# Changing a minibinder against a nicotinamide N-methyltransferase-like protein

The target is a nicotinamide N-methyltransferase-like protein from Branchiostoma belcheri, or possibly one domain of it. Its site spans helices, strands and loops, mixing nonpolar patches with charged residues.

Target sequence: MLTGVVQPGSRLLDIGTGPTVYQLISASRFCTEIVCAEYAEANRAEVLKWIKGEPDAYDWNSSFQYVAGLEGDSSSWEARKLHLRDAIKAVIPCDVTKPDPLTPHEYEQFDAITSMKCLEAACPTRESYSEAVRSITRLLKPGGTLVMISVISESFHTIGGQKFFTLTLDENFIEEVLKDAGFNAIDIKTFPAPRLNQDSSIWDSNVSDFGGMAVVHASKV

The binder has 67 residues and meets the site with two helices.

Starting design: MKLTAKELRKKFQEDVEEEFQERLKEAKELLKDNDDPAFVYVVAQASMQDYLEEYQYKLWLLEKEEK

Structure prediction before any mutation:
């Protein structure tokens, strides 16, 4: 994700972190400072439980072992875990619909920003999406890297049996917004979402109309 | 059967590994000409997001009831 685009020792802002840390493991190779910005208090609490090593925190050890194995160093997973815990310097509230998403916290601009499936859930209109991208861009250094993963061609998703709005995105719109916000070197790769529609009597099935995902890399001018 | 918050956490831990391995296998097939471990892994995670949100919602409800 950040290999070859971010220098070692970089500062990362992860927007829309959710309740998990496994999305940060690979970034910890390059980043010595990670700020996790997440709207929901329950999600922030779960990440903090893991950072503190609380007994009822979910055990992400298998994720660290997996990533270490893919990187060709299976024996490093414990060190990677310790490094990520040290690298996460803050877990703070975030509202991407505000001009300063991190208010009232103040941070120097970041070398990299990552965001996974956040803006399309948070932004009610294409205009508000464009504004959110501009707000996030202000947190990024000139020459800095933005990496986003977005659902595309989705109009709703389901949590707890309730449908929630998703802003329908397409590749062309994402590219236009990024260009207008001052990004170049825009690389968008799209792929169909995996479909695992099998019965499970224990977990509610997620229901969504999404057609795929886009992985976006861009550099701020 | 109604689970406690502790039982739900245990069940999630038992089930999530298998679910993630399925999503990871699919991501590897889709991205076979891009072998960056971070890239493949993050795509698999993106495909897991709705599953994780359901778990956190259920857990939140149970913890609220137990207060």
């Amino acid at each position: 994700m950040l290999t070859g685009v971010v220098q070692p020792g970089s500062r990362l802002l992860d927007i829309g972190t959710g309740p998990t840390v496994y999305q940060l493991i690979s970034a910890s190779r390059f980043c010595t400072e990670i700020v996790c910005a997440e709207y929901a208090e329950a999600n922030r609490a779960e990440v903090l439980k893991w950072i503190k090593g609380e007994p009822d925190a979910y055990d992400w050890n298998s994720s660290f072992q997996y990533v270490a194995g893919l990187e060709g160093d299976s024996s490093s997973w414990e060190a990677r875990k310790l490094h990520l815990r040290d690298a996460i310097k803050a877990v703070i509230p975030c509202d991407v619909t505000k001009p300063d998403p991190l208010t009232p916290h103040e941070y120097e601009q970041f070398d990299a920003i990552t965001s996974m499936k956040c803006l399309e859930a948070a932004c009610p209109t294409r205009e508000s999406y464009s504004e959110a991208v501009r707000s996030i861009t202000r947190l990024l250094k000139p020459g800095g890297t933005l990496v986003m993963i977005s659902v595309i061609s989705e109009s709703f998703h389901t949590i707890g049996g309730q449908k929630f709005f998703t802003l329908t995105l397409d590749e062309n719109f994402i590219e236009e917004v990024l260009k207008d916000a001052g990004f170049n070197a825009i690389d968008i790769k799209t792929f169909p979402a995996p479909r695992l529609n099998q019965d499970s009597s224990i977990w509610d099935s997620n229901v969504s109309d999404f057609g795929g995902m886009a992985v976006v890399h861009a550099s701020k001018v | 059967m109604k689970l406690t918050a502790k039982e739900l956490r245990k069940k999630f831990q038992e089930d999530v590994e298998e679910e993630f391995q399925e999503r990871l296998k699919e991501a590897k097939e889709l991205l076979k000409d891009n072998d960056d471990p971070a890239f493949v892994y993050v795509v698999a995670q993106a495909s897991m997001q709705d599953y994780l949100e359901e778990y956190q919602y259920k857990l939140w409800l149970l913890e609220k009831e137990e207060k």

All structures and binding outcomes here are computed predictions, not measurements. Each variant is built from, and compared with, the best design so far, called the current lead.

## Variant 1

Q: Are p.Asp50Asn and p.Tyr51Lys predicted to harm or help the complex?

A: Neither; they are roughly neutral. In helix 2, Asn50 lacks the charge to keep aspartate's salt bridge with target Lys117. Lys51 meets target Trp203, where tyrosine had no lasting partner. These effects may cancel, or both may be minor. The starting design remains the current lead.

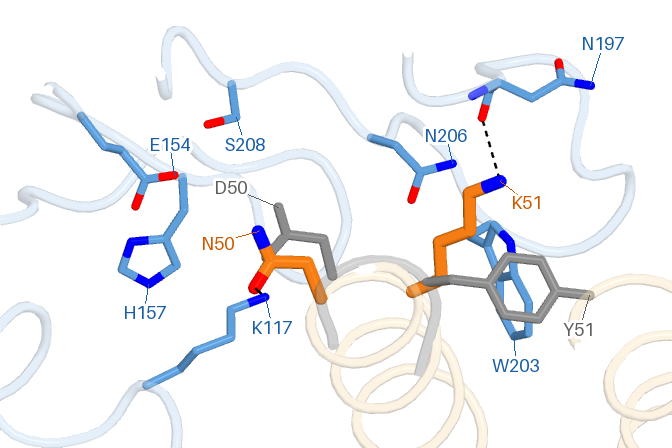
p.Asp50Asn and p.Tyr51Lys, with old side chains gray, new ones orange, and target residues including Lys117, His157 and Trp203 blue. Here and below, any dashes link polar atoms that lie close in one sampled model; the description keeps to bonds found in a majority of the models.

## Variant 2

Q: With p.Gln45Met and p.Gln56Val, would you expect a stronger or weaker binder?

A: Much stronger, by prediction. In helix 2, Met45 gives up glutamine's side-chain hydrogen bond to the backbone of target Tyr22, but bonds through its own backbone and still lies against target Tyr22 and Gln23. Val56 keeps target Pro19 and adds target Ala42 and Glu46. Nonpolar side chains may be easier to bury here, though neither change can be credited alone. Both carry forward.

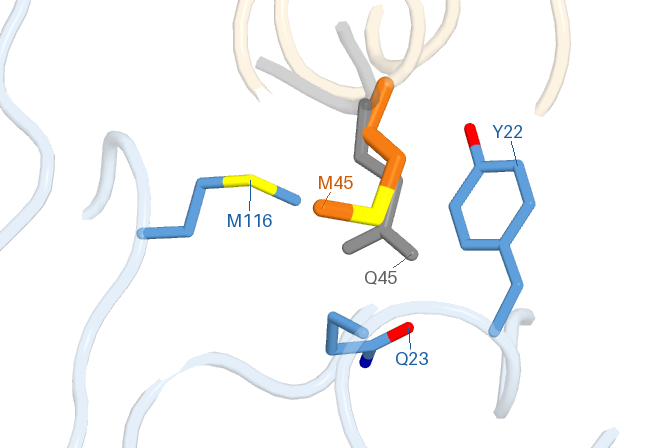
p.Gln45Met beside target Tyr22, Gln23 and Met116.

## Variant 3

Q: What's the likely effect of p.Ala46Gly and p.Glu53His?

A: A large loss in predicted binding. Gly46 keeps the backbone hydrogen bond to target Lys117 but lacks the methyl group that touched target Met213. His53 meets target Pro19, as glutamate did. Glycine may leave a gap and loosen helix 2, although the altered charge at 53 could also matter.

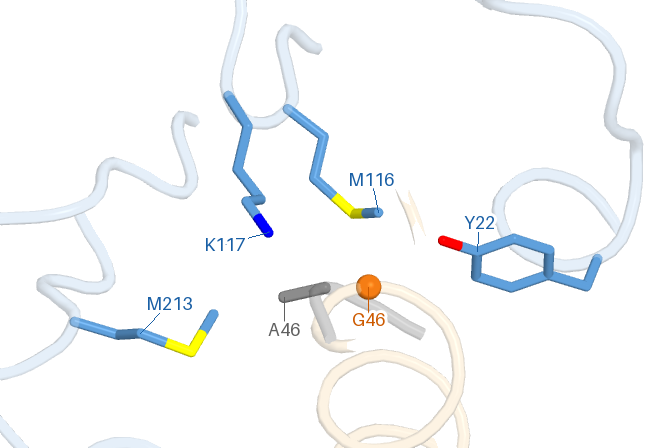
p.Ala46Gly among target Tyr22, Met116, Lys117 and Met213.

## Variant 4

Q: How do p.Phe12Leu and p.Tyr41Phe affect predicted affinity?

A: It decreases sharply. In helix 1, Leu12 loses the contact that phenylalanine made with target Tyr58. In helix 2, Phe41 stays against target Tyr66 and Val67 but leaves Leu70, and it has no hydroxyl to bond with the backbone of target Tyr22. The missing ring, the missing hydroxyl or both could be responsible.

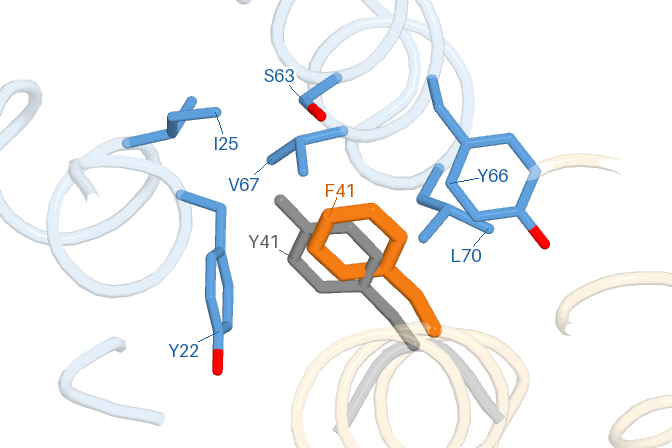
p.Tyr41Phe with target Tyr22, Ser63, Tyr66, Val67 and Leu70.

## Variant 5

Q: Do p.Met45Tyr and p.Trp60Thr reduce predicted binding?

A: Yes, they reduce it. Tyr45 still touches target Tyr22 but loses its backbone hydrogen bond and trades target Gln23 for target Trp60. Late in helix 2, the binder's own Trp60 covered target Glu41 and Ala42, whereas threonine only grazes Ala42. The binder also shifts, perhaps to accommodate the rigid ring at 45.

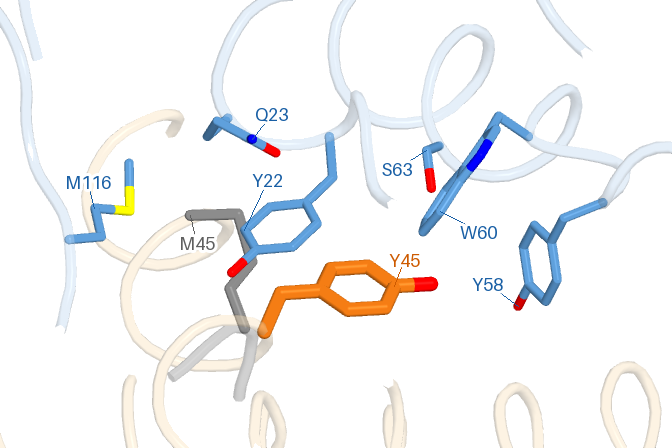
p.Met45Tyr near target Tyr22, Gln23, Trp60 and Met116.

## Variant 6

Q: Are p.Val43Leu and p.Met48Asn harmful or helpful to the complex?

A: Very harmful, in the prediction. Leu43 meets target Met213 more fully than valine did, while Asn48 loses methionine's faint contact with target Tyr22. These small differences do not explain so large a drop. Asparagine's low helix propensity may unsettle helix 2.

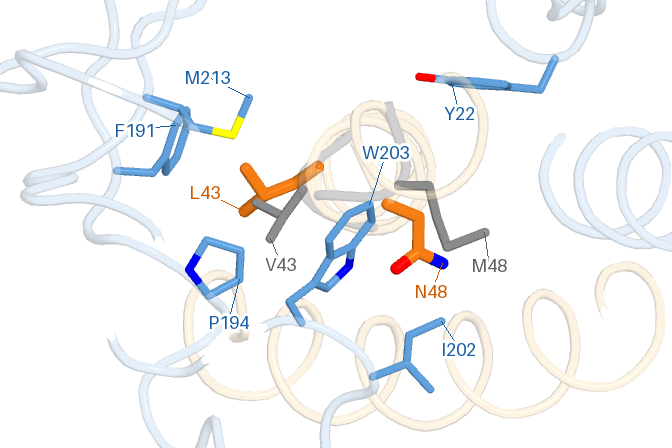
p.Val43Leu and p.Met48Asn with target Tyr22, Phe191, Pro194 and Met213.

## Variant 7

Q: Would p.Gln13Arg and p.Leu30Ile make a stronger or weaker binder?

A: A much weaker one is predicted. In helix 1, Gln13 rested on target Tyr58 and Asp59 and hydrogen-bonded to the latter's backbone; arginine keeps none of this. Position 30 moves from target Pro194 to target Lys189 and Phe191 as the binder repositions. Losing glutamine's well-placed amide may free the helix, though the branched isoleucine could contribute.

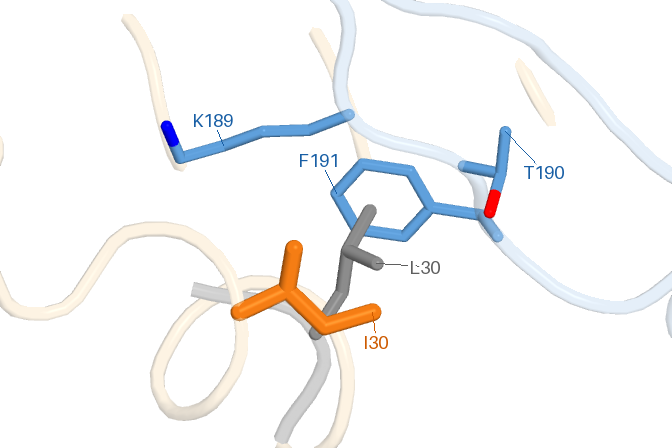
p.Leu30Ile near target Lys189, Thr190 and Phe191, with the old binder laid onto the new pose.

## Variant 8

Q: What's the likely effect of p.Asn34Glu and p.Val43Ile?

A: A gain in predicted binding. In the loop between the helices, Asn34 only brushed target Phe191; glutamate lies against it and forms a salt bridge with target Lys189. In helix 2, Val43 hardly reached target Met213, whereas isoleucine contacts target Phe191, Pro194 and Met213. Charge pairing and fuller nonpolar packing may both help. This variant becomes the current lead.

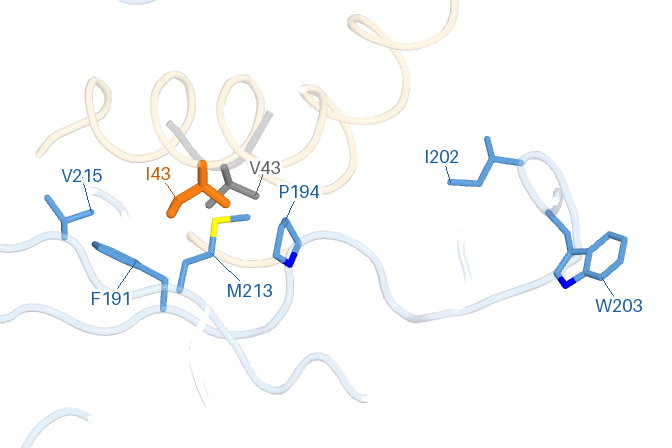
p.Val43Ile among target Phe191, Pro194, Met213 and Val215.

## Variant 9

Q: What do p.Ala46Leu and p.Lys58Met do to predicted affinity?

A: It falls steeply. Leu46 keeps alanine's contacts with target Met116 and Met213 and adds Ile149, but its backbone hydrogen bond to target Lys117 disappears and the binder shifts. Position 58, also in helix 2, has no stable target contact either way. Leucine is probably too bulky for this space.

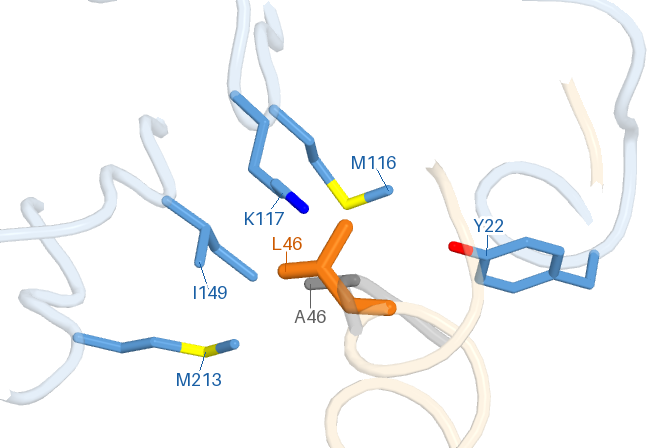
p.Ala46Leu among target Met116, Lys117, Ile149 and Met213.

## Variant 10

Q: Do p.Phe39Leu and p.Glu54Asp reduce binding to the target?

A: No, predicted binding holds. Early in helix 2, Leu39 keeps target Phe191 but releases target Lys189 and Val215. Asp54 preserves glutamate's contact with target Ile159 and its hydrogen bond to the backbone of target Gly160, suggesting that a shorter acid suffices. The current lead is unchanged.

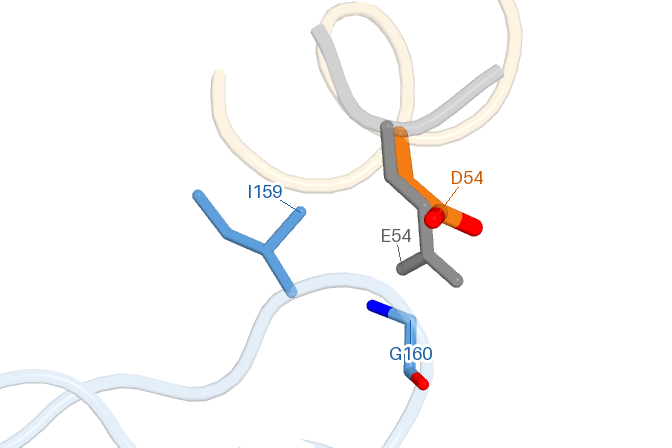
p.Glu54Asp beside target Ile159 and Gly160.

## Variant 11

Q: Are p.Leu31Met and p.Val42Leu predicted to be harmful or helpful?

A: Harmful. In helix 1, Met31 touches target Phe191 as leucine did. In helix 2, Leu42 keeps valine's partners, target Met1 and Ile149, and adds target Tyr22, which binder Phe20 no longer reaches. Extra bulk may disturb the fit around that tyrosine.

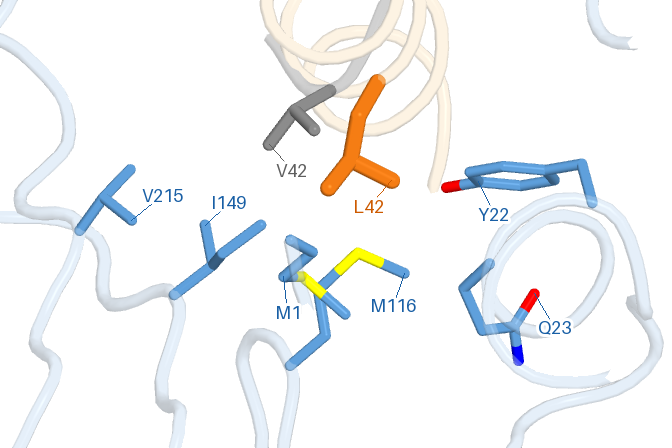
p.Val42Leu with target Met1, Tyr22 and Ile149.

## Variant 12

Q: With p.Tyr41Thr and p.Val42Met, would you call the binder stronger or weaker?

A: Far weaker, as modelled. The short Thr41 keeps only target Tyr66, losing target Val67, Leu70 and the hydrogen bond to the Tyr22 backbone. Met42 spreads beyond valine's partners onto target Tyr22, Gln23 and Met116. Those additions may crowd the site or simply fail to make up for the tyrosine.

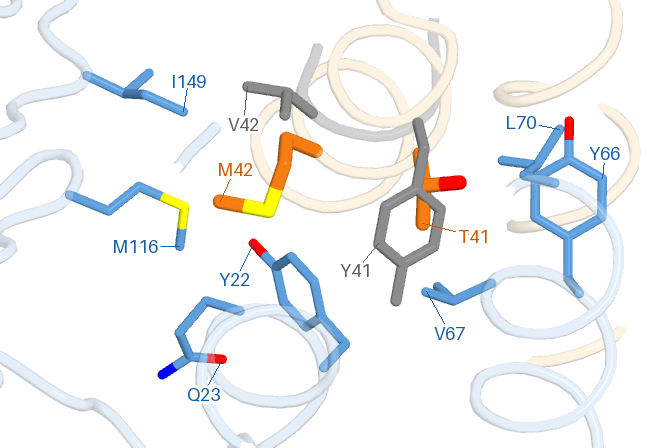
p.Tyr41Thr and p.Val42Met with target Tyr22, Tyr66, Val67, Leu70 and Ile149.

## Variant 13

Q: What's the likely effect of p.Ala38Ile and p.Lys58Met?

A: A loss in predicted binding. Near the start of helix 2, Ala38 only skimmed target Leu70; isoleucine presses against it and target Glu71. Position 58 again has no lasting partner. Binder Glu17 and Tyr41 lose their hydrogen bonds to the target, so the larger side chain may act as a wedge.

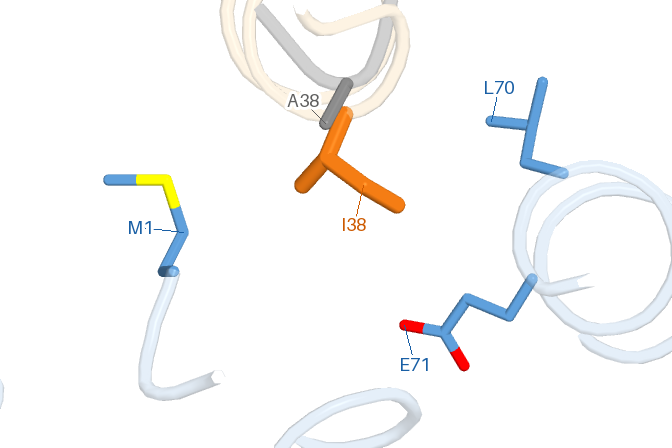
p.Ala38Ile near target Met1, Leu70 and Glu71.

## Variant 14

Q: How would you evaluate the effect of p.Glu17Pro and p.Gln49Glu on affinity?

A: Predicted affinity decreases greatly. Pro17 loses glutamate's hydrogen bond to target Ser62 and may distort helix 1. In helix 2, Glu49 stays against target Lys117 without forming a salt bridge, and it loses glutamine's hydrogen bond to the backbone of target Met116, probably because a carboxylate cannot donate one. Either change could be costly.

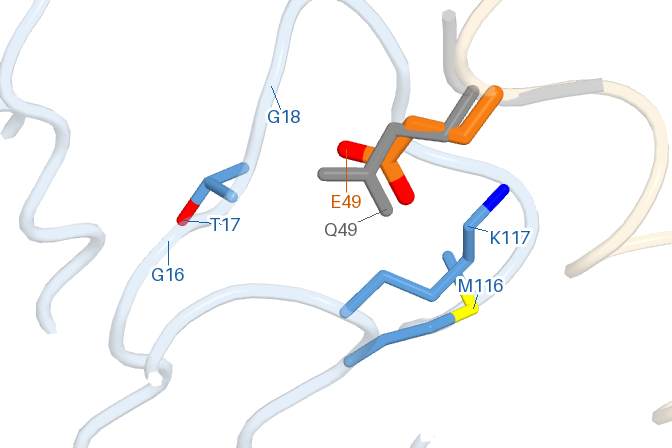
p.Gln49Glu beside target Gly16, Gly18, Met116 and Lys117.

## Variant 15

Q: Do p.Leu24Ile and p.Ser47Thr reduce binding?

A: Yes, a reduction is predicted. Both keep their partners: target Tyr66 for position 24 in helix 1, and target Pro194 for position 47 in helix 2. Those contacts offer no explanation. Both new residues branch near the backbone, which may strain the helices, and binder Ala46 and Gln49 lose interactions with target Met116.

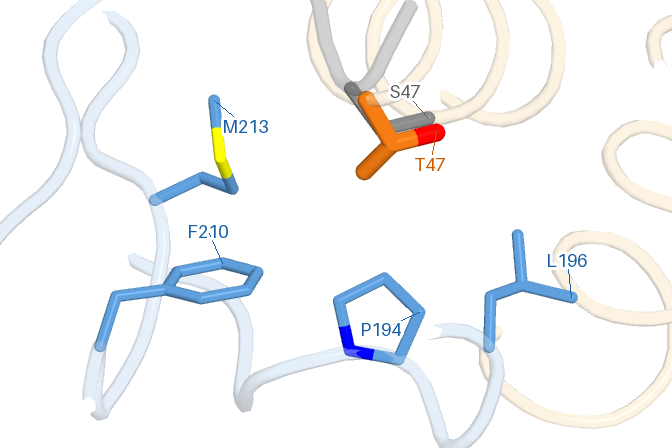
p.Ser47Thr with target Pro194, Leu196, Phe210 and Met213.

## Variant 16

Q: Are p.Glu19Asp and p.Ile43Tyr harmful or helpful to the complex?

A: Harmful, by prediction. In helix 1, Asp19 hydrogen-bonds to target Trp203, where glutamate had no stable partner. Tyr43 keeps isoleucine's contacts and adds a hydrogen bond to the backbone of target Pro192. However, target Tyr22 loses its contact with binder Phe20 and its hydrogen bond with binder Tyr41, so local gains may come at the expense of the wider fit.

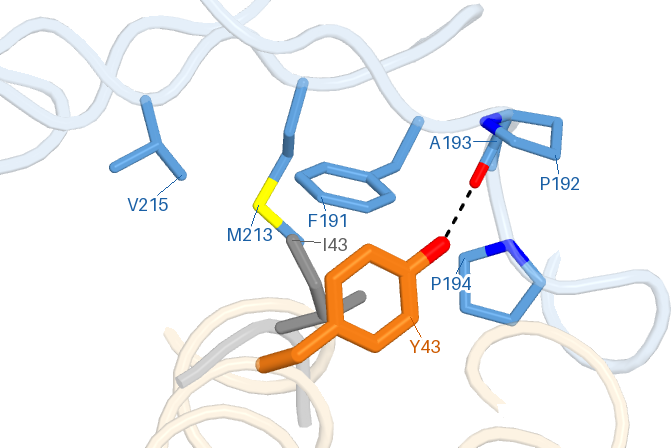
p.Ile43Tyr among target Phe191, Pro192, Pro194 and Met213.

## The resulting design

Variant 8 is the best overall. It carries p.Asn34Glu, p.Val43Ile, p.Gln45Met and p.Gln56Val, and is predicted to bind far better than the starting design, with a confidently modelled interface.

Final sequence: MKLTAKELRKKFQEDVEEEFQERLKEAKELLKDEDDPAFVYVIAMASMQDYLEEYVYKLWLLEKEEK

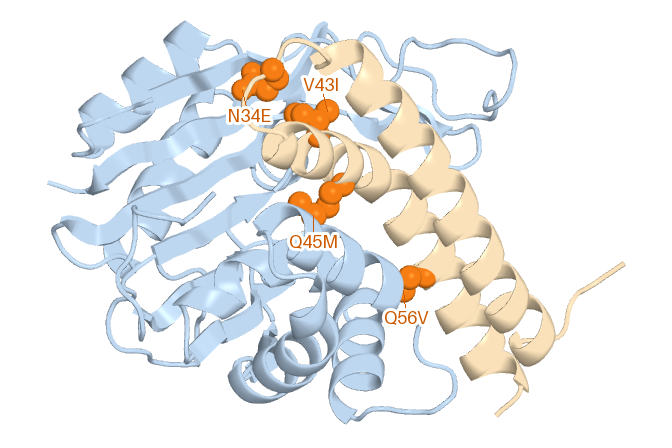
The whole final complex, with the target pale blue, the binder pale orange and side chains that differ from the start as orange spheres.

## What this target wants from a binder

Because the changes came in pairs, preferences at single positions are inferences.

Along helix 2, the predictions favor nonpolar side chains of matched size: methionine at 45 against target Tyr22 and Gln23, valine at 56 by target Pro19 and Ala42, and isoleucine at 43 among target Phe191, Pro194 and Met213. Alanine at 38 and 46 and valine at 42 appear to suit the tighter spaces.

They also favor side chains that hydrogen-bond to the target's backbone, namely binder Gln13, Tyr41 and Gln49. Support comes from an aromatic ring at 12 against target Tyr58, glutamate at 17 by target Ser62, an acid at 34 facing target Lys189, and tryptophan at 60 over target Glu41 and Ala42. Binder positions 39, 50, 51 and 54 appear more tolerant.

The predictions disfavor extra bulk at 38, 42 and 46, tyrosine at 43 or 45, and poor helix formers such as proline at 17 or glycine at 46. An added contact seems to help only when the surrounding fit survives, especially around target Tyr22.